Researcher: How does a binder grip a surface where greasy side chains lie among charged ones, next to a strand whose backbone offers hydrogen bonds? That is the problem posed by this site on a bacterial DUF5615 domain-containing protein.

The target is: MKLLADENIDKPIVARLRVDGHIVFYVAEIGPGLPDNKVIELSNKEEALLLTADKDFGELVFRQSLIMQGVILIRLAGLPSGYKAELVSKVIKEHI

The starting binder, a nanobody, is: QVQLQESGGGLVQAGGSLRLSCAASGRTSGILAVGWFRQAPGKEREFVAAVMWSSGSTYNADSVKGRFTISRDNAKNTVSLQMNSLKPEDTAVYYCAAYRLSEGGELDIFYWGQGTQVTVSS

Modelled complex:
């Protein structure tokens, strides 16, 4: 599927999702510092599910339904990179 | 609502072994993974080990690799942490934690146990 990974998403997560066969637009590769309104625009334009680790942004997008494909707020700070990547991989595979 | 209850903590001599258990009860459907964290006095809570609920894949922090083994008993909704070759620096309160995806799309730890004390004397 198509995913938009916000700048605050770890590179190992993005790498794993690409290995799984998803199309991942990664803000850190496209344009670091992209404002939230442009992230929303891009996510809707590409019909991509948003992945973000920013609680306030994730909650705003969810509460106001700003992204048609939805949002997943990832709150996994302090975990090993491989563990984070496997958790996210499973969530994307089974809960879309 | 899920309740997590740890057991098996106690006092043990350095080089010894101890087995912790975490029993999950309530609405356990939707749990993605269960793990252990620990917190020593004056230190931040740190990741110890975790097991993925469906795949059975396990992950260990580097500090416990080769000494601690996490496992899941599917029939009993329990997760165990076998701790071997214990060291004084393993002394901490050990917490069981469960990960899930909320209805609002948040992937996080939503359930914590109360903790069980492990003390390793030299």
């Amino acid at each position: 599927m198509k995913l938009l990974a916000d700048e605050n998403i770890d590179k190992p997560i993005v790498a794993r999702l690409r290995v799984d066969g998803h199309i991942v637009f990664y803000v850190a590769e496209i344009g670091p510092g992209l404002p939230d309104n442009k992230v929303i625009e891009l996510s809707n334009k590409e019909e991509a599910l948003l992945l973000t680790a920013d609680k306030d942004f994730g909650e705003l997008v969810f509460r106001q339904s700003l992204i048609m494909q939805g949002v997943i707020l990832i709150r996994l700070a302090g975990l090993p990179s491989g563990y984070k990547a496997e958790l996210v991989s499973k969530v994307i595979k089974e809960h879309i | 609502q899920v309740q997590l209850q740890e057991s098996g903590g106690g006092l043990v001599q350095a080089g010894g072994s101890l087995r912790l258990s975490c029993a999950a009860s309530g609405r356990t459907s939707g749990i993605l993974a269960v793990g252990w964290f620990r917190q020593a006095p004056g230190k931040e809570r740190e990741f110890v080990a975790a097991v993925m609920w469906s795949s059975g894949s396990t992950y260990n922090a580097d500090s416990v690799k080769g000494r601690f083994t996490i496992s899941r008993d599917n029939a009993k909704n329990t997760v165990s942490l076998q701790m071997n070759s214990l060291k004084p620096e393993d002394t901490a309160v050990y917490y069981c934690a469960a990960y899930r995806l909320s209805e609002g799309g948040e992937l996080d730890i939503f359930y914590w146990g109360q903790g069980t004390q492990v003390t390793v004397s030299s």

Modeller: Numbering runs sequentially along each chain, with no antibody scheme. The nanobody's CDR2 loop and framework meet the target around the helix bearing Tyr83, Glu86 and Leu87, while CDR3 pairs with the target's backbone at Leu73 and Arg75. All structures and outcomes here are computed predictions, with no assay behind them.

Researcher: Take A33G with G104A. In the binder, Ala33 of CDR1 rests on the target's Tyr83, and Gly104 of CDR3 grazes its Phe62. How does this mutant compare with the start?

Modeller: It is predicted to bind more tightly, and becomes the working design. Gly33 only brushes Tyr83, the binder's Val51 backbone gains a hydrogen bond to that tyrosine, and Ala104 packs against Phe62. Removing one methyl may let Tyr83 settle, and adding another may bury more of Phe62, but this pair cannot separate the effects.

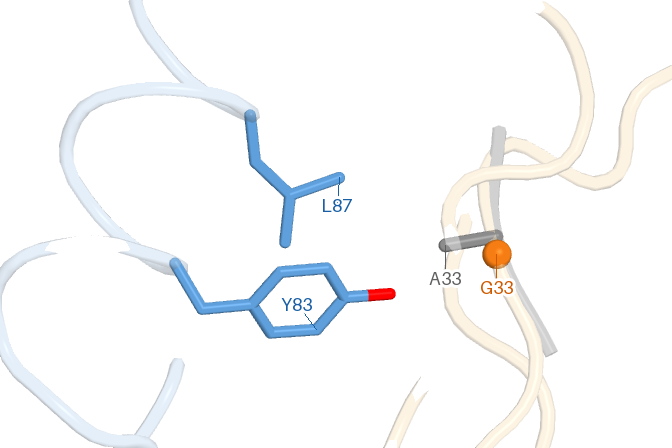
A33G beside the target's Tyr83 and Leu87, with the old side chain gray, the new one orange and target residues blue. Only one of the repeated predictions is pictured each time, with dashes for its possible hydrogen bonds; the discussion ignores those that don't recur across predictions.

Researcher: The binder's Asp108, in CDR3, lies against the target's Arg75. Is D108E stronger or weaker than the working design?

Modeller: Weaker, in the prediction. Glu108 still touches Arg75, but the binder's Glu106 no longer does. The charge is the same, so the extra length probably disturbs how the loop sits around the arginine.

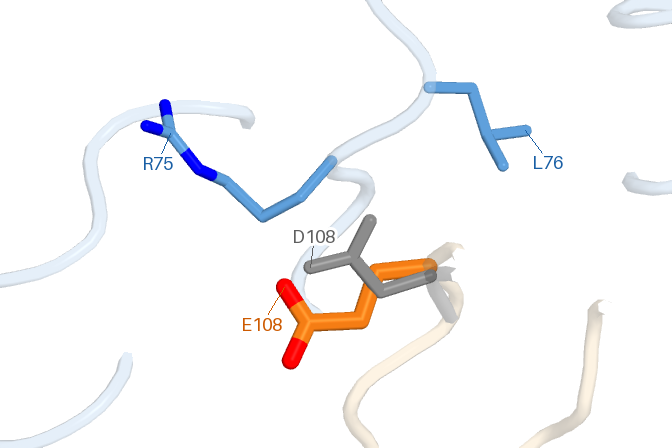
D108E with the target's Arg75 and Leu76.

Researcher: What is the impact of G33R, where the binder's glycine just brushes the target's Tyr83?

Modeller: Predicted binding strength falls sharply, and the complex cannot be placed reliably. A long, charged side chain probably finds no room beside Tyr83.

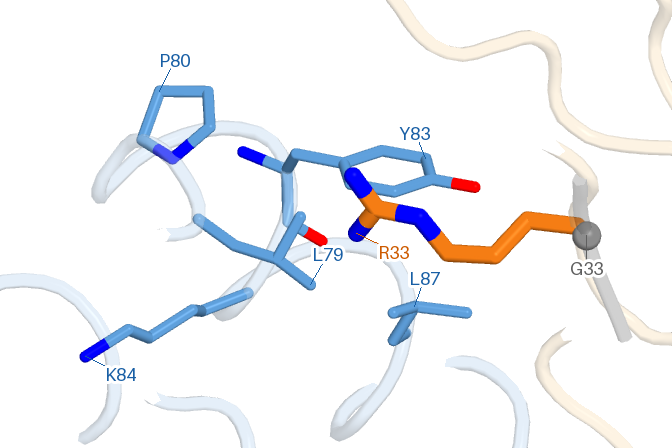
G33R laid onto the working design's pose, near the target's Leu79, Tyr83, Lys84 and Leu87.

Researcher: The binder's Leu107, in CDR3, makes backbone hydrogen bonds with the target's Leu73 and Arg75, and nestles among Leu76, Leu87, Val88 and Val91. Would you call L107Y stronger or weaker?

Modeller: Much weaker, as modelled, with no trustworthy binding arrangement. That nonpolar pocket seems fitted to leucine, and would struggle to take a larger ring tipped with a hydroxyl.

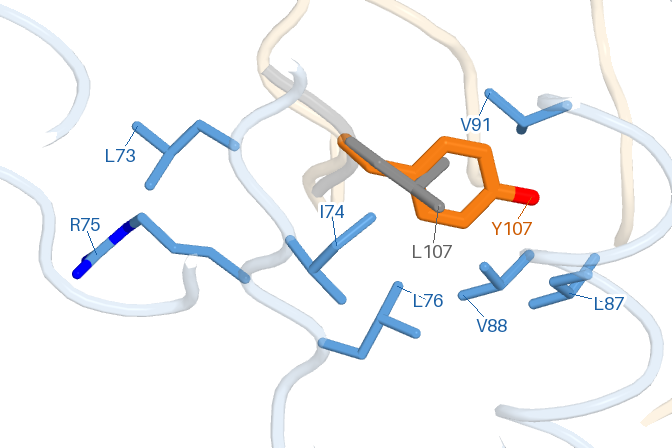
L107Y among the target's Leu73, Leu76, Leu87, Val88 and Val91.

Researcher: In the binder's CDR2, Ala50 touches the target's Tyr83, and Ser55 now only skims Glu86. True or false: A50F with S55P costs binding.

Modeller: True, binding is predicted to drop. Phe50 contacts the target's Leu79 and Leu87 instead of Tyr83, the Val51 hydrogen bond disappears, and Pro55 holds no lasting contact. The ring may disrupt the seating of Tyr83, or proline may distort the loop.

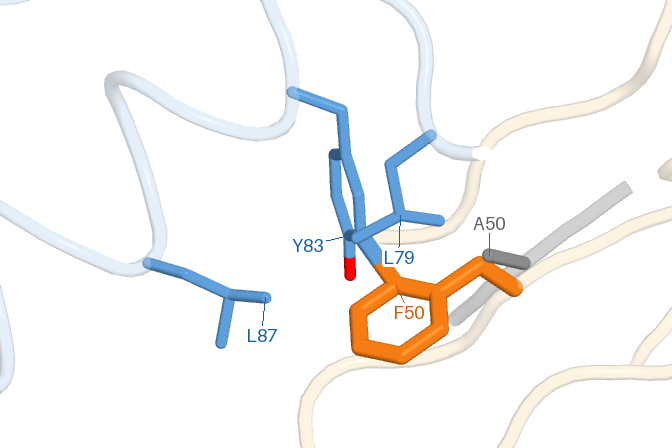
A50F with the target's Leu79, Tyr83 and Leu87.

Researcher: Suppose the binder takes A50K and E103V. Ala50 sits on the target's Tyr83, and Glu103, in CDR3, hardly reaches Phe62. What happens?

Modeller: Computed binding decreases greatly, and no dependable pose emerges. Burying a long, charged lysine against Tyr83 is a plausible cause, though Val103 may contribute.

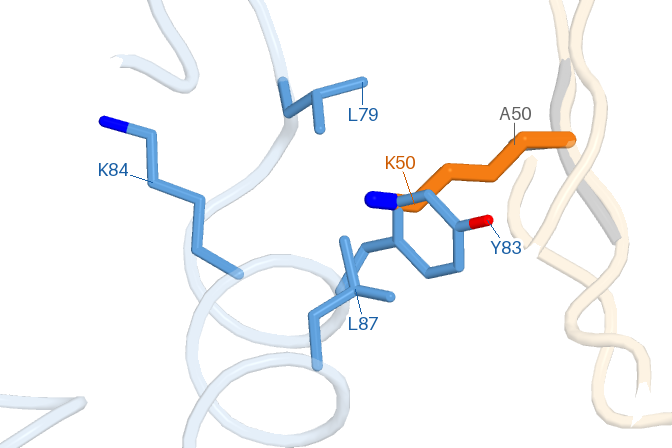
A50K laid onto the working design's pose, near the target's Leu79, Tyr83, Lys84 and Leu87.

Researcher: How does S55T compare, given the binder serine's marginal contact with the target's Glu86?

Modeller: It is expected to bind about as the working design does, and is not kept. Threonine also just skims Glu86, so its extra methyl seems to matter little.

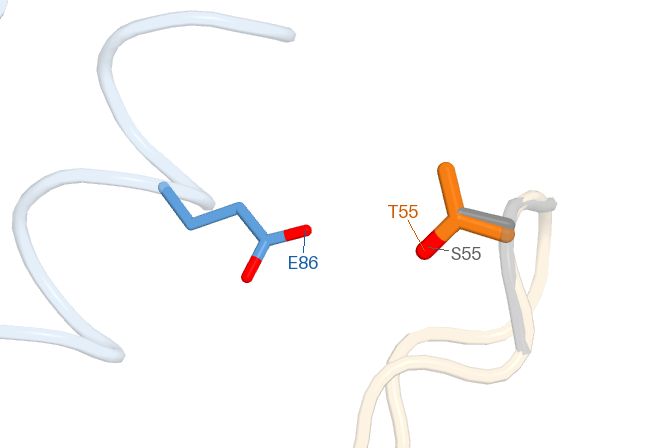
S55T beside the target's Glu86.

Researcher: Consider V51D with L107N. The binder's Val51, in CDR2, hydrogen-bonds to the target's Tyr83 through its backbone, and Leu107 fills the nonpolar pocket. Stronger or weaker?

Modeller: Far weaker by prediction, with the pose left uncertain. Asparagine would bring a polar amide among leucines and valines, while aspartate at a normally inward-facing position could unsettle the nanobody itself. Either might suffice.

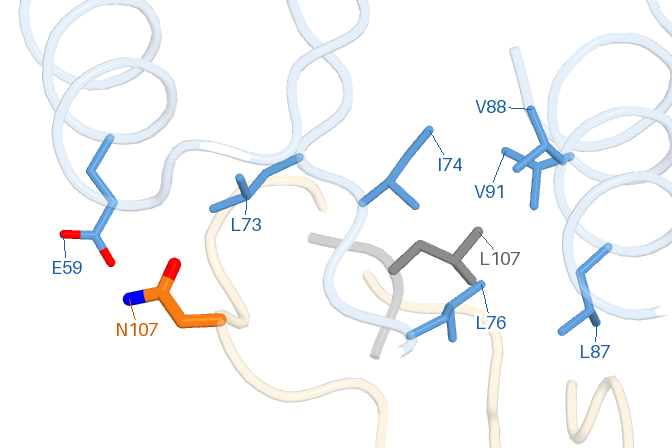
L107N laid onto the working design's pose, among the target's Leu73, Leu76, Leu87, Val88 and Val91.

Researcher: What does A50H alone do, replacing the binder's methyl against the target's Tyr83?

Modeller: Predicted binding strength decreases steeply. His50 both packs against Tyr83 and hydrogen-bonds to it, but the binder loses Val51's bond to Tyr83 and Met52's contact with Glu86. The new hydrogen bond apparently cannot repay the crowding.

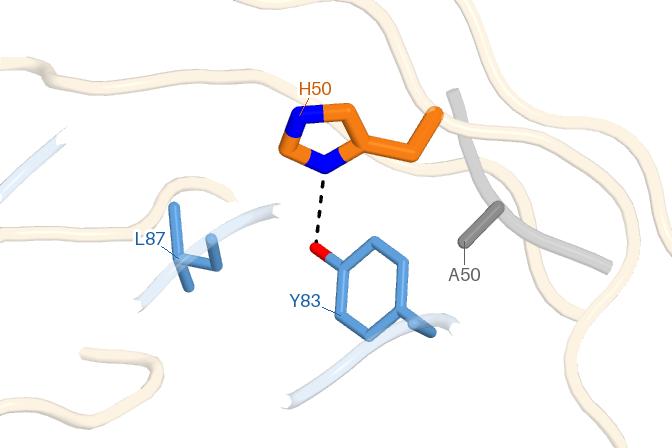
A50H with the target's Tyr83 and Leu87.

Researcher: Now take S57N with Y59H, in CDR2. The binder's Ser57 lightly touches the target's Glu86, while Tyr59 covers Gly82 and Tyr83 and hydrogen-bonds to Glu86. Would you call that stronger or weaker?

Modeller: Stronger, as computed, and both changes enter the working design. Asn57 hydrogen-bonds to Glu86 and His59 stays against Tyr83, although the binder's Ser54 loses its bond to Lys90. The longer amide may reach the carboxylate more easily, but neither change can claim the gain alone.

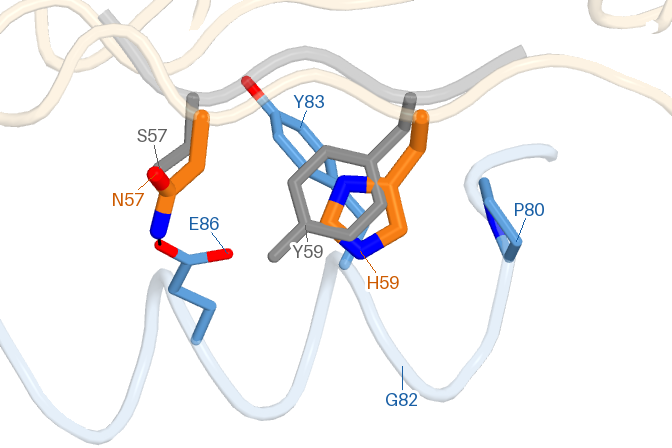
Y59H and S57N with the target's Pro80, Gly82, Tyr83 and Glu86.

Researcher: The binder's Tyr99, in CDR3, lies against the target's Leu79, Tyr83 and Leu87. True or false: Y99T costs binding.

Modeller: False; predicted binding improves greatly, and Thr99 joins the working design. It touches only Leu87, but the binder's framework Phe47 now packs against Tyr83, and His59 against Gly82. The bulky tyrosine may have kept the surrounding surfaces from closing together.

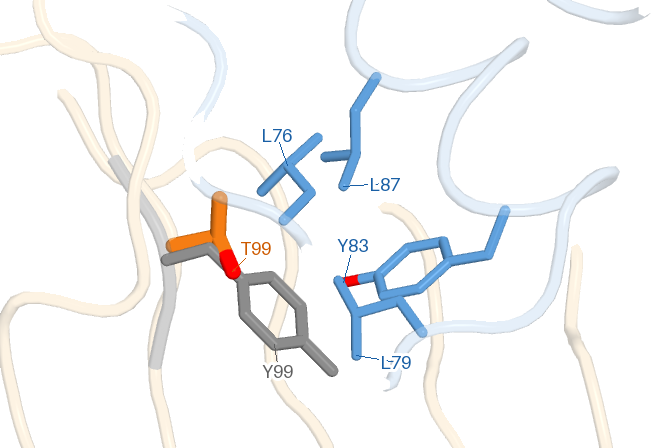
Y99T with the target's Leu76, Leu79, Tyr83 and Leu87.

Researcher: What happens with L32V and A50I? The binder's Leu32, in CDR1, skirts the target's Leu87, Lys90, Val91 and Glu94, and Ala50 still meets Tyr83.

Modeller: Modelled binding drops a long way. Val32 packs against Leu87 and Ile50 against Tyr83, but the binder's Phe47 loses Tyr83, Thr99 loses Leu87, and Leu107 loses Val88. This fits crowding at position 50, though Val32 may share responsibility.

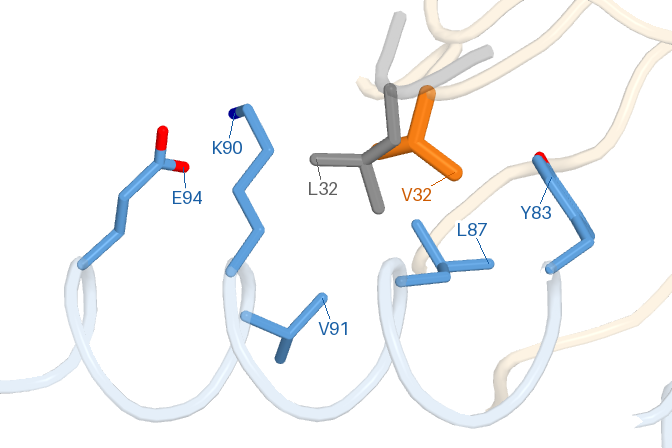
L32V with the target's Tyr83, Leu87, Lys90, Val91 and Glu94.

Researcher: The binder's Ala104 rests on the target's Phe62. How does the reversal, A104G, compare?

Modeller: It is predicted to bind about equally, so alanine stays. Glycine scarcely reaches Phe62, suggesting that this contact is worth little. That points toward Gly33 as the source of the first mutant's gain, although the surrounding sequence has since changed.

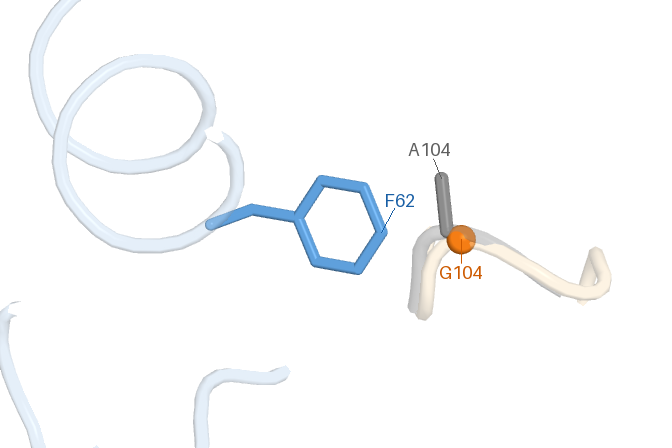
A104G beside the target's Phe62.

Researcher: Take V34I with L107I. The binder's Val34, in CDR1, grazes the target's Tyr83, and Leu107 occupies its pocket. Stronger or weaker?

Modeller: Weaker, according to the prediction. Ile34 remains marginal. Ile107 keeps the backbone bonds but trades the target's Leu87 for Ile72. The binder's Glu106 gains a salt bridge to Arg75 as Asp108 lets go of it. Isoleucine's branching may suit the pocket less well, though Ile34 cannot be excluded.

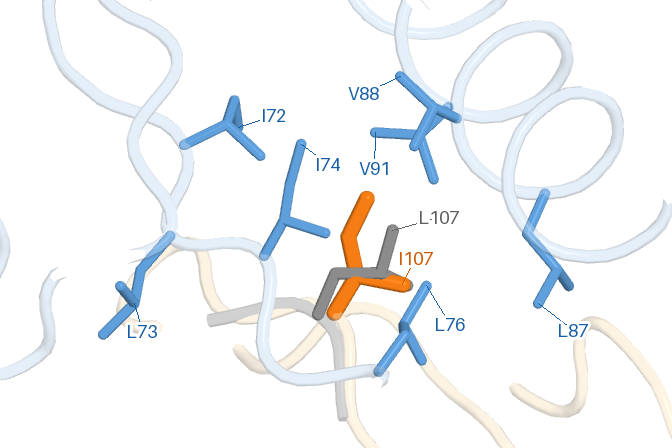
L107I among the target's Ile72, Leu76, Leu87, Val88 and Val91.

Researcher: What is the impact of N57S with A104S? The binder's Asn57 hydrogen-bonds to the target's Glu86, and Ala104 touches Phe62.

Modeller: Predicted binding strength is essentially unaffected, and the working design stands. Each serine preserves the corresponding interaction, though the binder's Ser55 loses a hydrogen bond it had formed with Glu86. Asparagine therefore seems dispensable in this background.

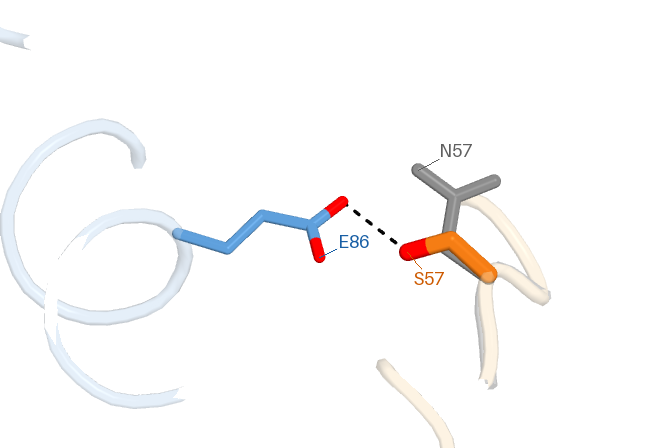
N57S beside the target's Glu86.

Researcher: The binder's His59 now covers the target's Gly82 and Tyr83 and hydrogen-bonds to Glu86. Its Glu106, in CDR3, touches Leu73 and Arg75, close to the like charge of the target's Glu59. Would you call H59Y with E106T stronger or weaker?

Modeller: Neither; predicted binding is comparable, and the pair is not adopted. Tyr59 makes the same contacts as histidine, Thr106 keeps only Leu73, and the binder's Phe47 loses Tyr83. Relief of charge repulsion might offset those losses, or each change may simply matter little.

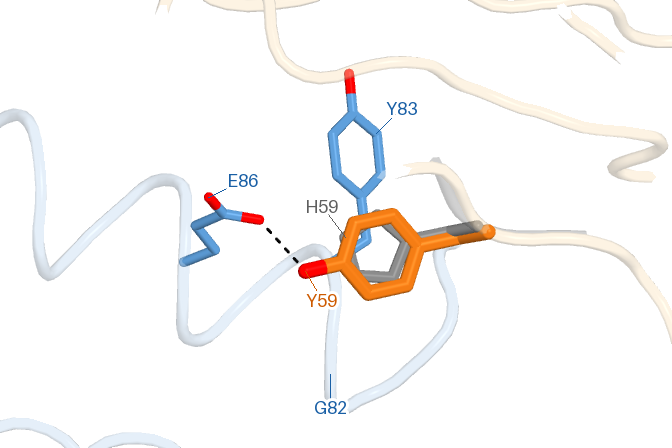
H59Y with the target's Gly82, Tyr83 and Glu86.

Researcher: Which design comes out best overall?

Modeller: The one carrying A33G, S57N, Y59H, Y99T and G104A. It has a confidently modelled interface and is predicted to bind far better than the start.

Its sequence is: QVQLQESGGGLVQAGGSLRLSCAASGRTSGILGVGWFRQAPGKEREFVAAVMWSSGNTHNADSVKGRFTISRDNAKNTVSLQMNSLKPEDTAVYYCAATRLSEAGELDIFYWGQGTQVTVSS

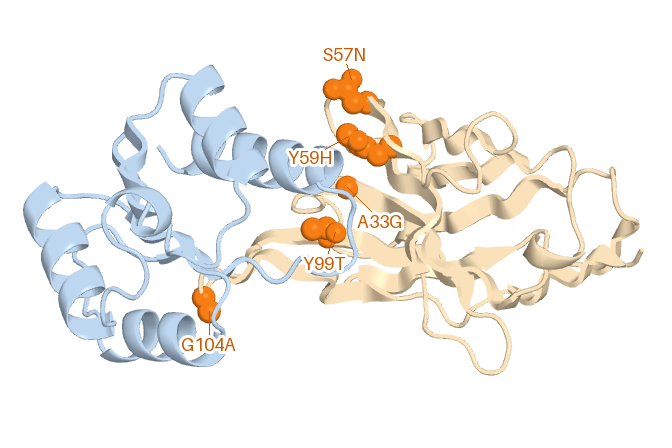
The whole final complex, with the target pale blue, the binder pale orange and side chains that differ from the start as orange spheres.

Researcher: So what does this target want from a binder?

Modeller: The predictions favor room around the target's Tyr83 and Leu87. That means small side chains on the binder, glycine at 33, alanine at 50 and threonine at 99, with Phe37, Phe47 and Met52 supplying nonpolar packing nearby. They favor leucine at binder position 107, filling the pocket of Leu76, Leu87, Val88 and Val91, while the backbone at 105 and 107 pairs with the target's strand edge.

The target's Glu86 suits hydrogen-bond donors, with serine or asparagine at binder position 57 and histidine or tyrosine at 59. Beside its Arg75, aspartate at binder position 108 fares better than glutamate. Binder positions 55 and 104 tolerate the modest swaps tried.

The predictions argue against bulk or charge at 33 and 50, and against aromatic or polar replacements at 107. An extra contact helps little if making it disturbs the fit of its neighbours.